# Nanobody design against an Aliiroseovarius DUF2141 protein

The target is a DUF2141 domain-containing protein from Aliiroseovarius, possibly just one domain of it, and the binder is a 112-residue nanobody. All structures and binding effects here are computed rather than measured, and could be mistaken.

Target sequence: MKSIVFSTLLASSLATPAVAETLICTFDVTERHRDWVPAQITLIRDRDYGRDKVSAEIFRKSGKPFIPAKLMLSTDERIRFGFQNIDPSVTNAGGYARRDVGSARYSLTIYSDERPALLKATTKPETLGWSNLKVRFKGECKKK

Starting nanobody: EVQLVESGGGLVQAGGSLRLSCVASGIIVSRAFLAWYRQPPGNERDWVATIVNGVTFYADSVKGRFTVSRDNAKNTLYLQMNSLEPEDTATYYCWDEFRRIWGQGTLVTVSS

Structure prediction before any mutation:
Amino acid sequence: MKSIVFSTLLASSLATPAVAETLICTFDVTERHRDWVPAQITLIRDRDYGRDKVSAEIFRKSGKPFIPAKLMLSTDERIRFGFQNIDPSVTNAGGYARRDVGSARYSLTIYSDERPALLKATTKPETLGWSNLKVRFKGECKKK
Amino acid sequence: EVQLVESGGGLVQAGGSLRLSCVASGIIVSRAFLAWYRQPPGNERDWVATIVNGVTFYADSVKGRFTVSRDNAKNTLYLQMNSLEPEDTATYYCWDEFRRIWGQGTLVTVSS
């Protein structure tokens, strides 16, 4: 008696669709910084295509419902993502970029143990030599 | 073959309701990163709503009026549109973010 196995194996390729993992991260962002630092971030991980995304209310309100997240570090201890909120409408004022207006860089670090998640945020300086505003907040991420 | 097929568009009076459907084949809706977009006549496509892994997101212009959901048994994405306004008149498209696939669109016309 022969078993036919190939037809089920061909159908099993349909069982590997893109799989999104979603983490909802909440941070203790003080009111002074809530207009540019998100207090809640949704991280969507794309295991199949490597197109990780973040979303936050302040980004959605500015017409950027999903911002690309770059995987910066992945170890057994921690994983880190970088992302930016850039407003290209202000990049050419006076012949140079005005990066401080609606422009910021973010670093999200998530630990494998009980340590709080860490959100670092930096405004991009408009010109060389200007100090940027750097803040950090602690929080937690929960898998959805 | 991966396909997204929208349906349920039509003519509806202002204040009315309509439910759009997006039937997927070749992907599993419950594990996909899916969105609704709309293109008003003579304009660019605008983001409307997204569902990914049970989490939903809405554009401010539709928040509280529109609900995105899915039926896993039918492998179908829905957009429930309530309190429709003439400004909601558009062709509505289903979109798979990871695969970058559009459906063909379904026209919604909201009359005064």
């Amino acid at each position: 008696m022969k078993s036919i196995v190939f037809s089920t194996l061909l159908a099993s390729s349909l069982a590997t669709p893109a799989v999104a993992e979603t983490l909802i991260c909440t941070f203790d962002v003080t009111e002074r910084h809530r207009d540019w630092v998100p207090a809640q971030i949704t991280l969507i991980r794309d295991r199949d295509y490597g197109r990780d995304k973040v979303s936050a209310e302040i980004f959605r309100k500015s017409g950027k419902p999903f911002i690309p997240a770059k995987l910066m570090l992945s170890t057994d201890e921690r994983i880190r993502f970088g992302f930016q909120n850039i407003d290209p409408s202000v990049t050419n004022a006076g012949g140079y970029a005005r990066r401080d207006v609606g422009s910021a860089r973010y670093s999200l670090t998530i630990y494998s143990d009980e340590r709080p998640a860490l959100l670092k945020a930096t405004t991009k300086p408009e010109t060389l030599g200007w100090s940027n505003l750097k803040v950090r907040f602690k929080g937690e991420c929960k898998k959805k | 073959e991966v396909q997204l097929v929208e349906s349920g568009g039509g003519l509806v009076q202002a204040g009315g309701s309509l439910r759009l459907s997006c039937v997927a084949s070749g992907i599993i809706v419950s594990r996909a990163f899916l969105a609704w977009y709309r293109q008003p006549p003579g304009n660019e496509r605008d983001w409307v709503a997204t569902i990914v892994n049970g989490v939903t997101f809405y554009a401010d212009s539709v928040k509280g009026r529109f609900t995105v959901s899915r039926d896993n048994a039918k492998n179908t994405l829905y957009l429930q549109m309530n309190s429709l306004e003439p400004e909601d008149t558009a062709t509505y498209y289903c979109w798979d973010e990871f695969r970058r696939i559009w459906g063909q669109g379904t026209l919604v016309t909201v009359s005064s």

Numbering runs sequentially along each chain, without an antibody numbering scheme.

The starting design gathers F33 (CDR1), T50 and F57 (CDR2) around target F66. Binder F33 and V52 also lean on target I44, while N53 and V55 reach target T22 and K144. In CDR3, E97 forms a salt bridge with target K53, F98 makes a backbone hydrogen bond to target R51, and R99 rests on target Y49. The framework takes part too, with W47 against target R60 and P65, and D60 beside target K61.

A script picks the replacements. Each step starts from the best design so far and is compared with it.

## 1. F33E + N53Q

The binder with F33E + N53Q is a weaker predicted hit than the starting design. The F33 ring lies against target I44, K53 and F66, whereas glutamate keeps only a salt bridge to K53. Binder Q53 gains hydrogen bonds to target T22 and the R45 backbone, but the pose shifts and binder E97 loses its own salt bridge. The new polar contacts may not repay the lost hydrophobic cover, though the two replacements cannot be separated.

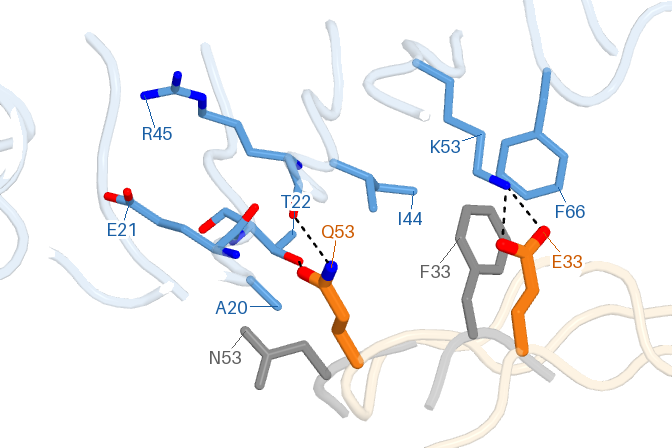
F33E and N53Q near target T22, I44, R45, K53 and F66, with old side chains gray, new ones orange and target residues blue. Each close-up shows one of several predicted models, with close polar atoms joined by dashes; a bond that most other predictions lack is treated as absent in the text.

## 2. F57M

The modeled complex suggests that F57M leaves binding about unchanged. In CDR2, F57 touches target T42, S55, R60 and F66, and methionine retains only F66. The ring's wider reach therefore seems dispensable when a flexible hydrophobic chain still meets F66. The starting design stays.

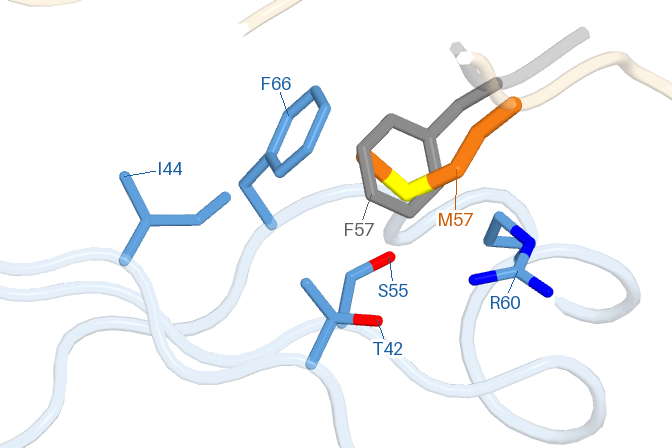
F57M with target T42, I44, S55, R60 and F66.

## 3. F57W

Adding F57W to the binder should make binding much weaker. The phenylalanine sits among target T42, S55, R60 and F66, but with tryptophan the nanobody can no longer be placed reliably. The larger double ring plausibly needs more room than this site offers.

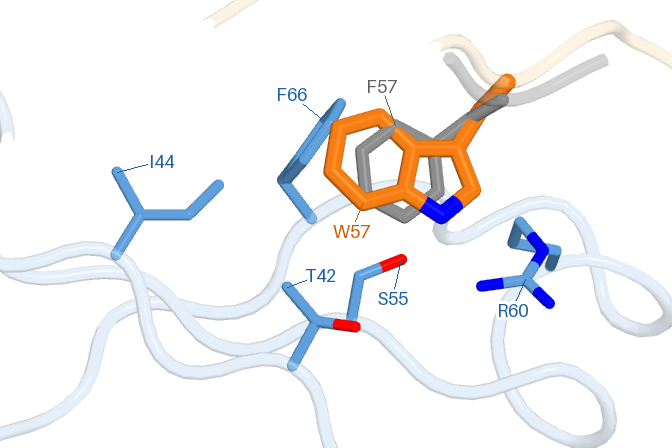
F57W beside target T42, S55, R60 and F66.

## 4. I28M + V52P

For I28M + V52P, the predicted outcome is a large loss of affinity. No dependable binding arrangement emerges. Binder I28, in CDR1, has no steady target contact to lose, while V52 rests on target I44. Proline removes a backbone NH and restricts the chain, which could distort CDR2, but a contribution from I28M remains possible.

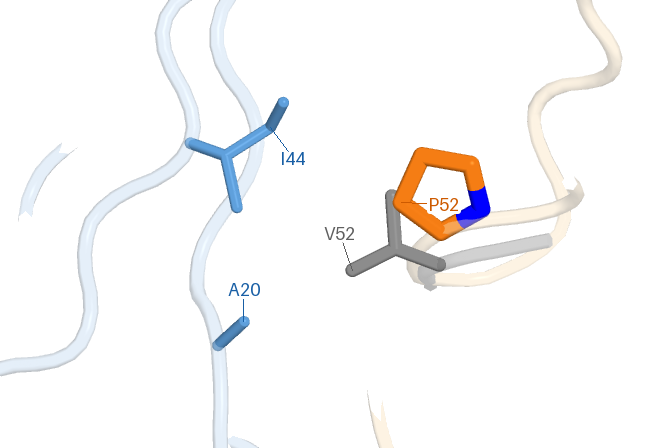
V52P near target A20 and I44.

## 5. I28F + F57Q

The binder with I28F + F57Q is predicted to be a far weaker hit than the best design so far. Its position on the target becomes uncertain. Glutamine puts a polar amide where the binder had a hydrophobic partner for target F66, a likely cost. The new ring at binder position 28, previously outside the interface, might also disturb CDR1.

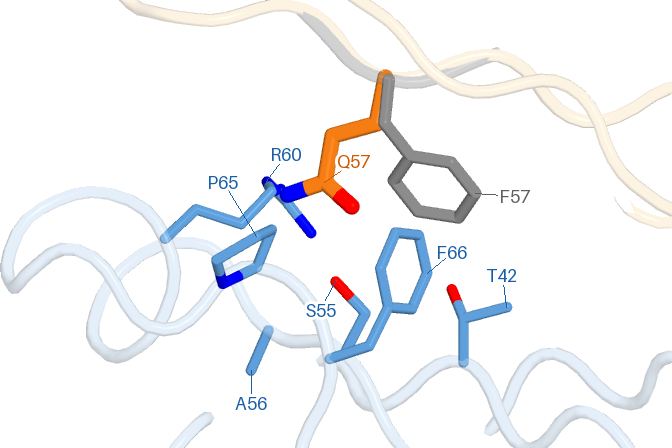
F57Q laid onto the earlier design's pose, with target T42, S55, R60 and F66.

## 6. N53F + R100Y

Modeling suggests that N53F + R100Y greatly loosens binding. Binder N53 lies against target T22, and binder R100 touches target R51 despite their shared positive charge. With both made aromatic, no trustworthy complex forms. Any relief of repulsion is apparently outweighed, perhaps because a bulky ring fits poorly beside T22.

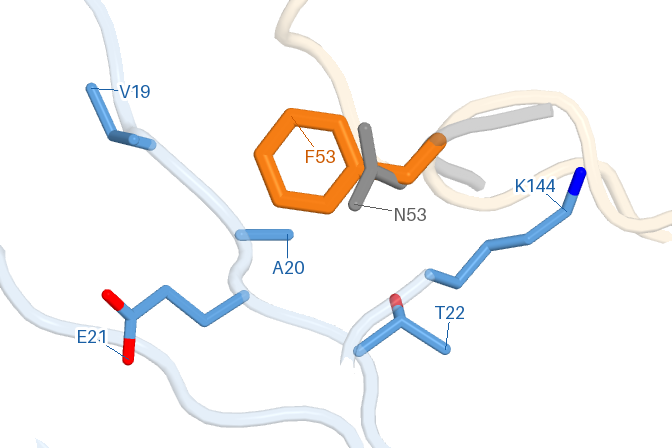
N53F laid onto the earlier design's pose, near target A20, T22 and K144.

## 7. I28N + F33Y

Adding I28N + F33Y should weaken binding sharply. The model finds no convincing placement. Tyrosine adds a hydroxyl to the binder ring that meets target I44, K53 and F66, and burying it there could be costly. Asparagine also makes binder position 28 polar, so the loss cannot be pinned on tyrosine.

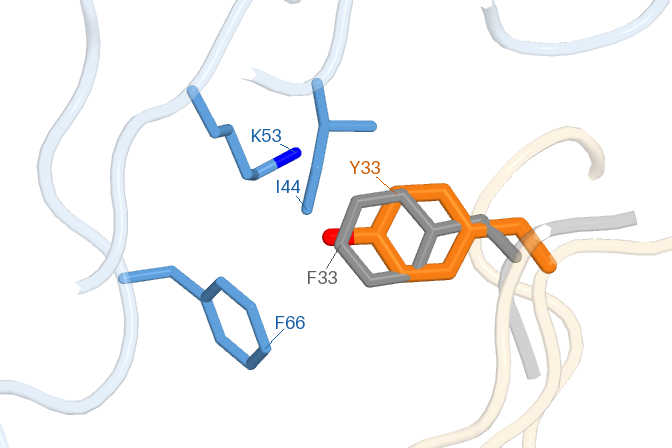
F33Y with target I44, K53 and F66.

## 8. V52M + F57T

The predicted outcome for V52M + F57T is a steep drop in affinity. The binding mode is left unresolved. Both replacements alter CDR2's hydrophobic contacts: methionine lengthens the side chain facing target I44, and threonine offers target F66 a short, partly polar neighbor. Crowding at one site or poor coverage at the other could be responsible.

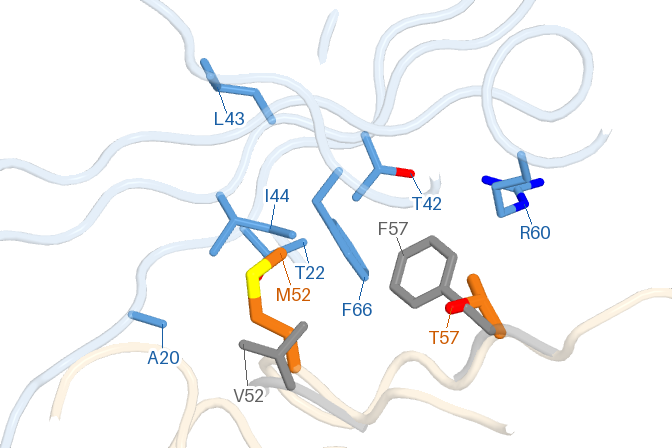
V52M and F57T laid onto the earlier design's pose, with target T42, I44, R60 and F66.

## 9. V52L + N53L

The binder with V52L + N53L is expected to be a much weaker hit. It has no credible docked position. Leucine is bulkier than the valine against target I44 and lacks the polar group that asparagine holds near target T22. Extra hydrophobic bulk seems unhelpful in this stretch of CDR2, although either replacement could cause the loss.

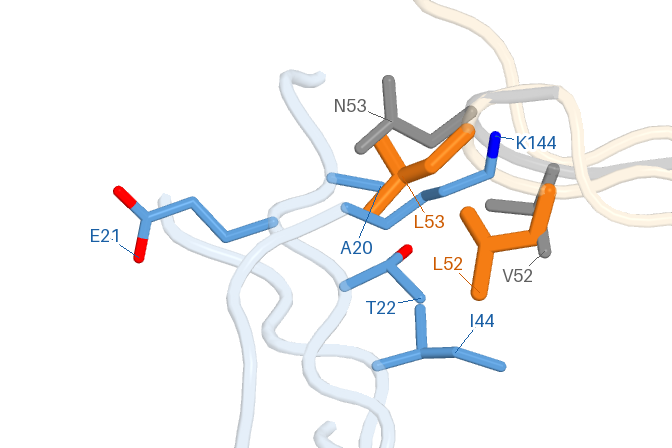
V52L and N53L laid onto the earlier design's pose, near target A20, T22, I44 and K144.

## 10. F33L + R100Q

The modeled complex suggests that F33L + R100Q makes little difference to binding. Binder L33 keeps target I44 and F66 but lets go of K53, so an aromatic ring appears unnecessary here. Binder Q100 drops both the repulsion and the contact with target R51. Elsewhere, binder E97 gains contact with target F66, while binder F57 loses it and F98 leaves target Y49. These changes may cancel, and neither replacement is kept.

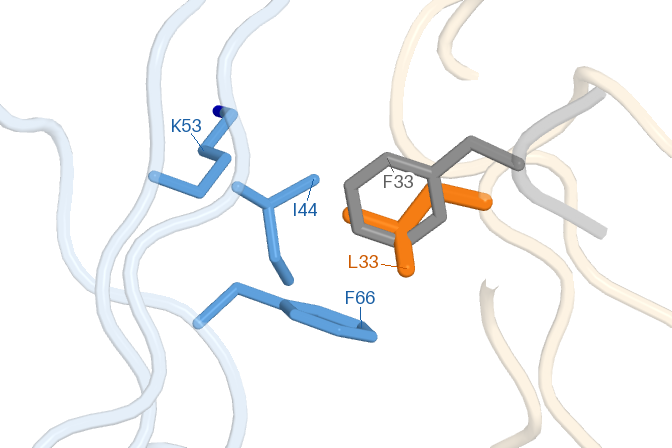
F33L with target I44, K53 and F66.

## 11. E97D + R100K

Adding E97D + R100K should leave binding much the same. The shorter aspartate preserves the salt bridge to target K53. Binder K100 no longer sits by target R51 but comes close to target K53, trading one like-charge neighbor for another. The similar charge pattern probably explains the similar result, and the starting design remains the reference.

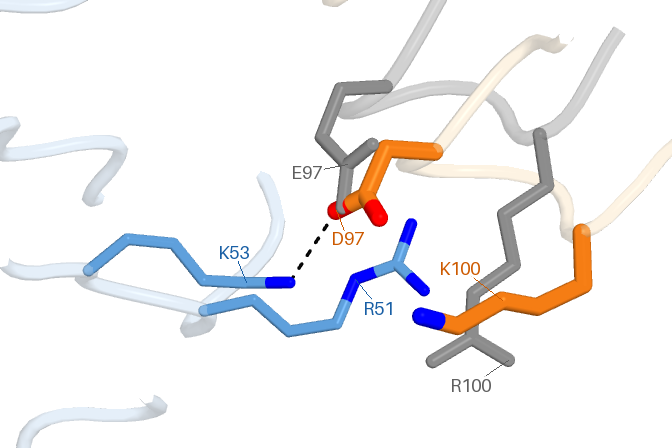
E97D and R100K with target R51 and K53.

## 12. F33M + R99K

For F33M + R99K, the predicted outcome is a gain of affinity. Methionine keeps the ring's contacts with target I44, K53 and F66, and lysine adds a hydrogen bond to target Y49 while still lying against it. Binder W47 now reaches target F66, although binder F98 loses target Y49. A more adaptable fit at position 33, the new hydrogen bond, or both could account for the gain. The pair is carried forward.

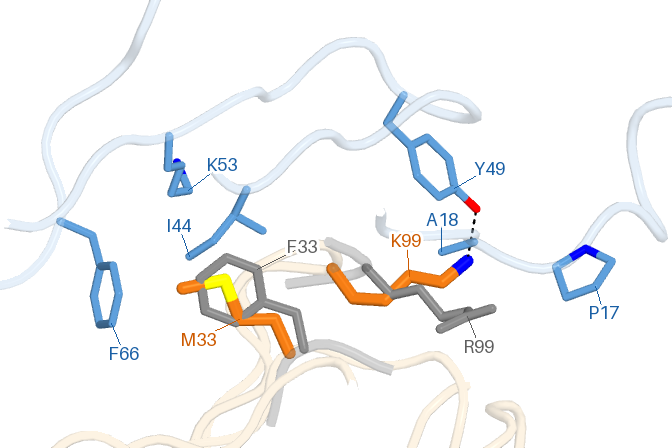
F33M and R99K with target I44, Y49, K53 and F66.

## 13. E97G + K99P

The binder with E97G + K99P is a far weaker predicted hit than the step 12 design. No reliable complex is obtained. Glycine removes the acid that pairs with target K53, and proline removes the amine that bonds to target Y49. Both also change backbone preferences, so CDR3 may lose its shape along with these interactions.

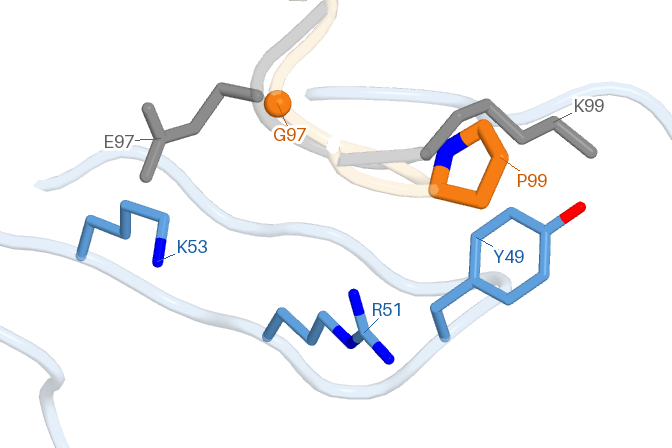
E97G and K99P laid onto the earlier design's pose, with target Y49, R51 and K53.

## 14. N53S + F57L

Modeling suggests that N53S + F57L tightens binding. Binder N53 only grazes the target in the step 12 design, whereas serine hydrogen-bonds to target T22 and the A20 backbone. Leucine, like methionine in step 2, keeps F66 and gives up target T42, S55 and R60. Binder V55 gains target I24, and binder F98 gains target I44. The smaller side chains may let the loops settle more snugly, though their separate shares are unknown. Both are kept.

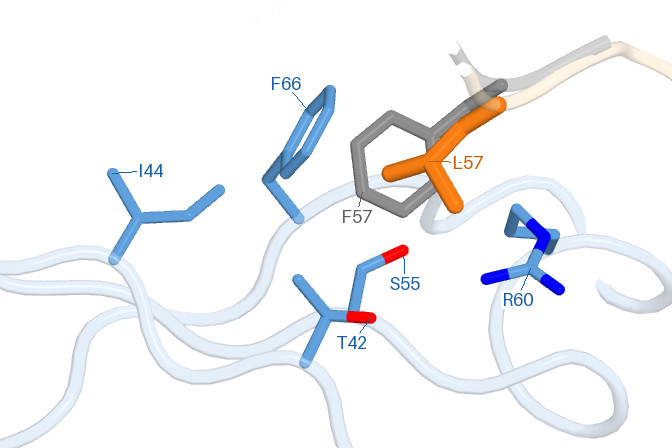
F57L with target T42, I44, S55, R60 and F66.

## 15. G54T

Adding G54T to the binder should make binding tighter. Glycine and threonine alike only brush target K144, so direct contact does not explain the gain. The visible change is next door, where binder S53 gives up its hydrogen bond to target T22 and makes one to the K144 backbone. Threonine may restrict the CDR2 turn in a useful way. It joins the best design so far.

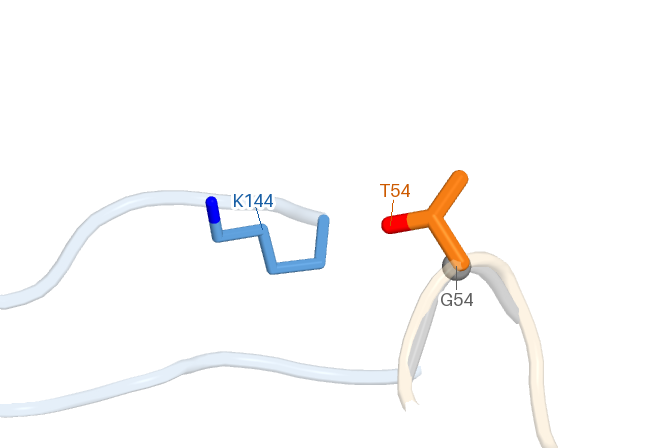
G54T near target K144.

## 16. L57F

The predicted outcome for L57F is a large loss of affinity. Leucine touches just target F66, while the restored ring also reaches T42, I44, S55 and R60. However, binder V55 loses target I24 and binder F98 loses target I44, the contacts gained in step 14. The ring may hold the neighboring loops away from their better fit. This single replacement shows that leucine is preferred in the current background, despite touching less of the target.

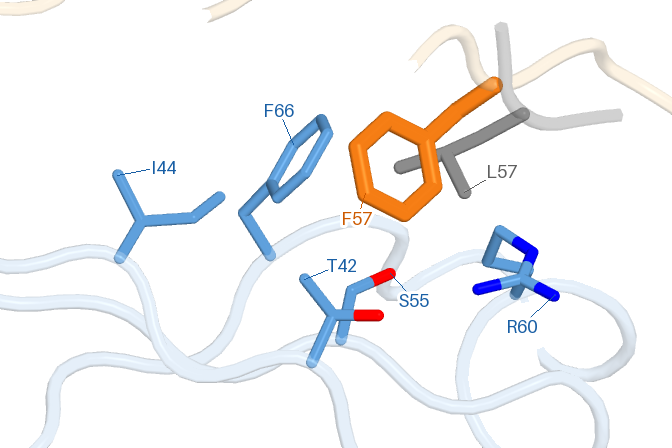
L57F with target T42, I44, S55, R60 and F66.

## 17. R31I + S53M

The binder with R31I + S53M is expected to be a much weaker hit than the step 15 design. It adopts a different pose, in which neither new side chain holds a steady target contact. Binder R31 already had none, but S53 was hydrogen-bonded to the target K144 backbone. Losing that small polar anchor is the likelier cause, though R31I is not tested alone.

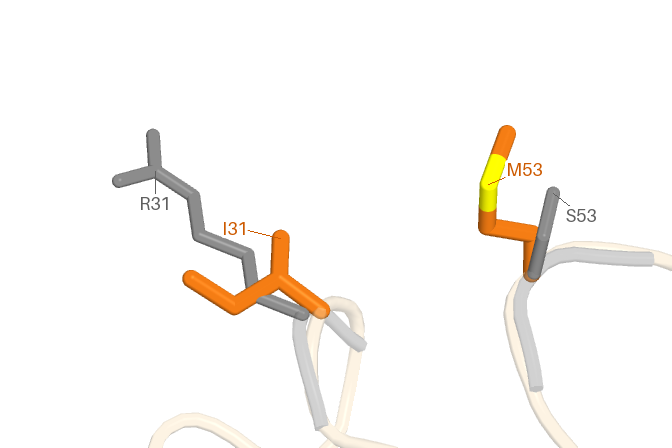
S53M and R31I, with the old binder laid onto the new pose and no target residue close enough to draw.

## The resulting design

The best design overall comes from step 15 and carries F33M + N53S + G54T + F57L + R99K. It is predicted to bind far better than the start, with a confidently modeled interface.

Final nanobody: EVQLVESGGGLVQAGGSLRLSCVASGIIVSRAMLAWYRQPPGNERDWVATIVSTVTLYADSVKGRFTVSRDNAKNTLYLQMNSLEPEDTATYYCWDEFKRIWGQGTLVTVSS

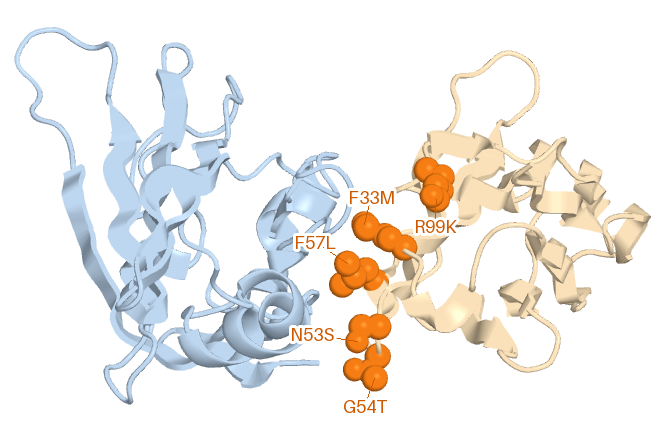
The whole final complex, with the target pale blue, the binder pale orange and side chains that differ from the start as orange spheres.

## What the predictions favor for this target

The center of the site is the hydrophobic pair I44 and F66 on the target, covered by binder M33, W47, T50, V52, L57 and F98. The predictions favor medium-sized nonpolar side chains at binder positions 33 and 57. Methionine at 33 belongs to an improving pair and leucine to a neutral one, while glutamate and tyrosine appear only in losing pairs. At 57, leucine beats phenylalanine in the final background, tryptophan is harmful on its own, and polar residues accompany large losses.

In the rest of CDR2, the models favor a small hydrogen-bonding serine at 53 and threonine at 54, with V55 resting on target T22, I24 and K144. Larger side chains at 53 and every substitute tried for V52 fare poorly, always alongside another replacement. The same caution applies to binder I28, which has no steady target contact yet is changed only in losing variants.

The target's basic residues suit acidic partners: binder E97 pairs with target K53, where aspartate also seems acceptable, and binder D60 pairs with target K61. Binder F98 supplies a backbone hydrogen bond to target R51. Lysine at 99 arrives with a gain, but its contact with target Y49 does not persist in the final model. Binder R100 and K63 remain near like charges on the target, and no variant that changes R100 improves the prediction.

Overall, the predictions argue against extra bulk in CDR2, polar groups against the hydrophobic center, and proline or glycine in place of loop residues that contact the target. They also caution against judging a side chain by how much of the target it touches, since a smaller one may let its neighbors fit better.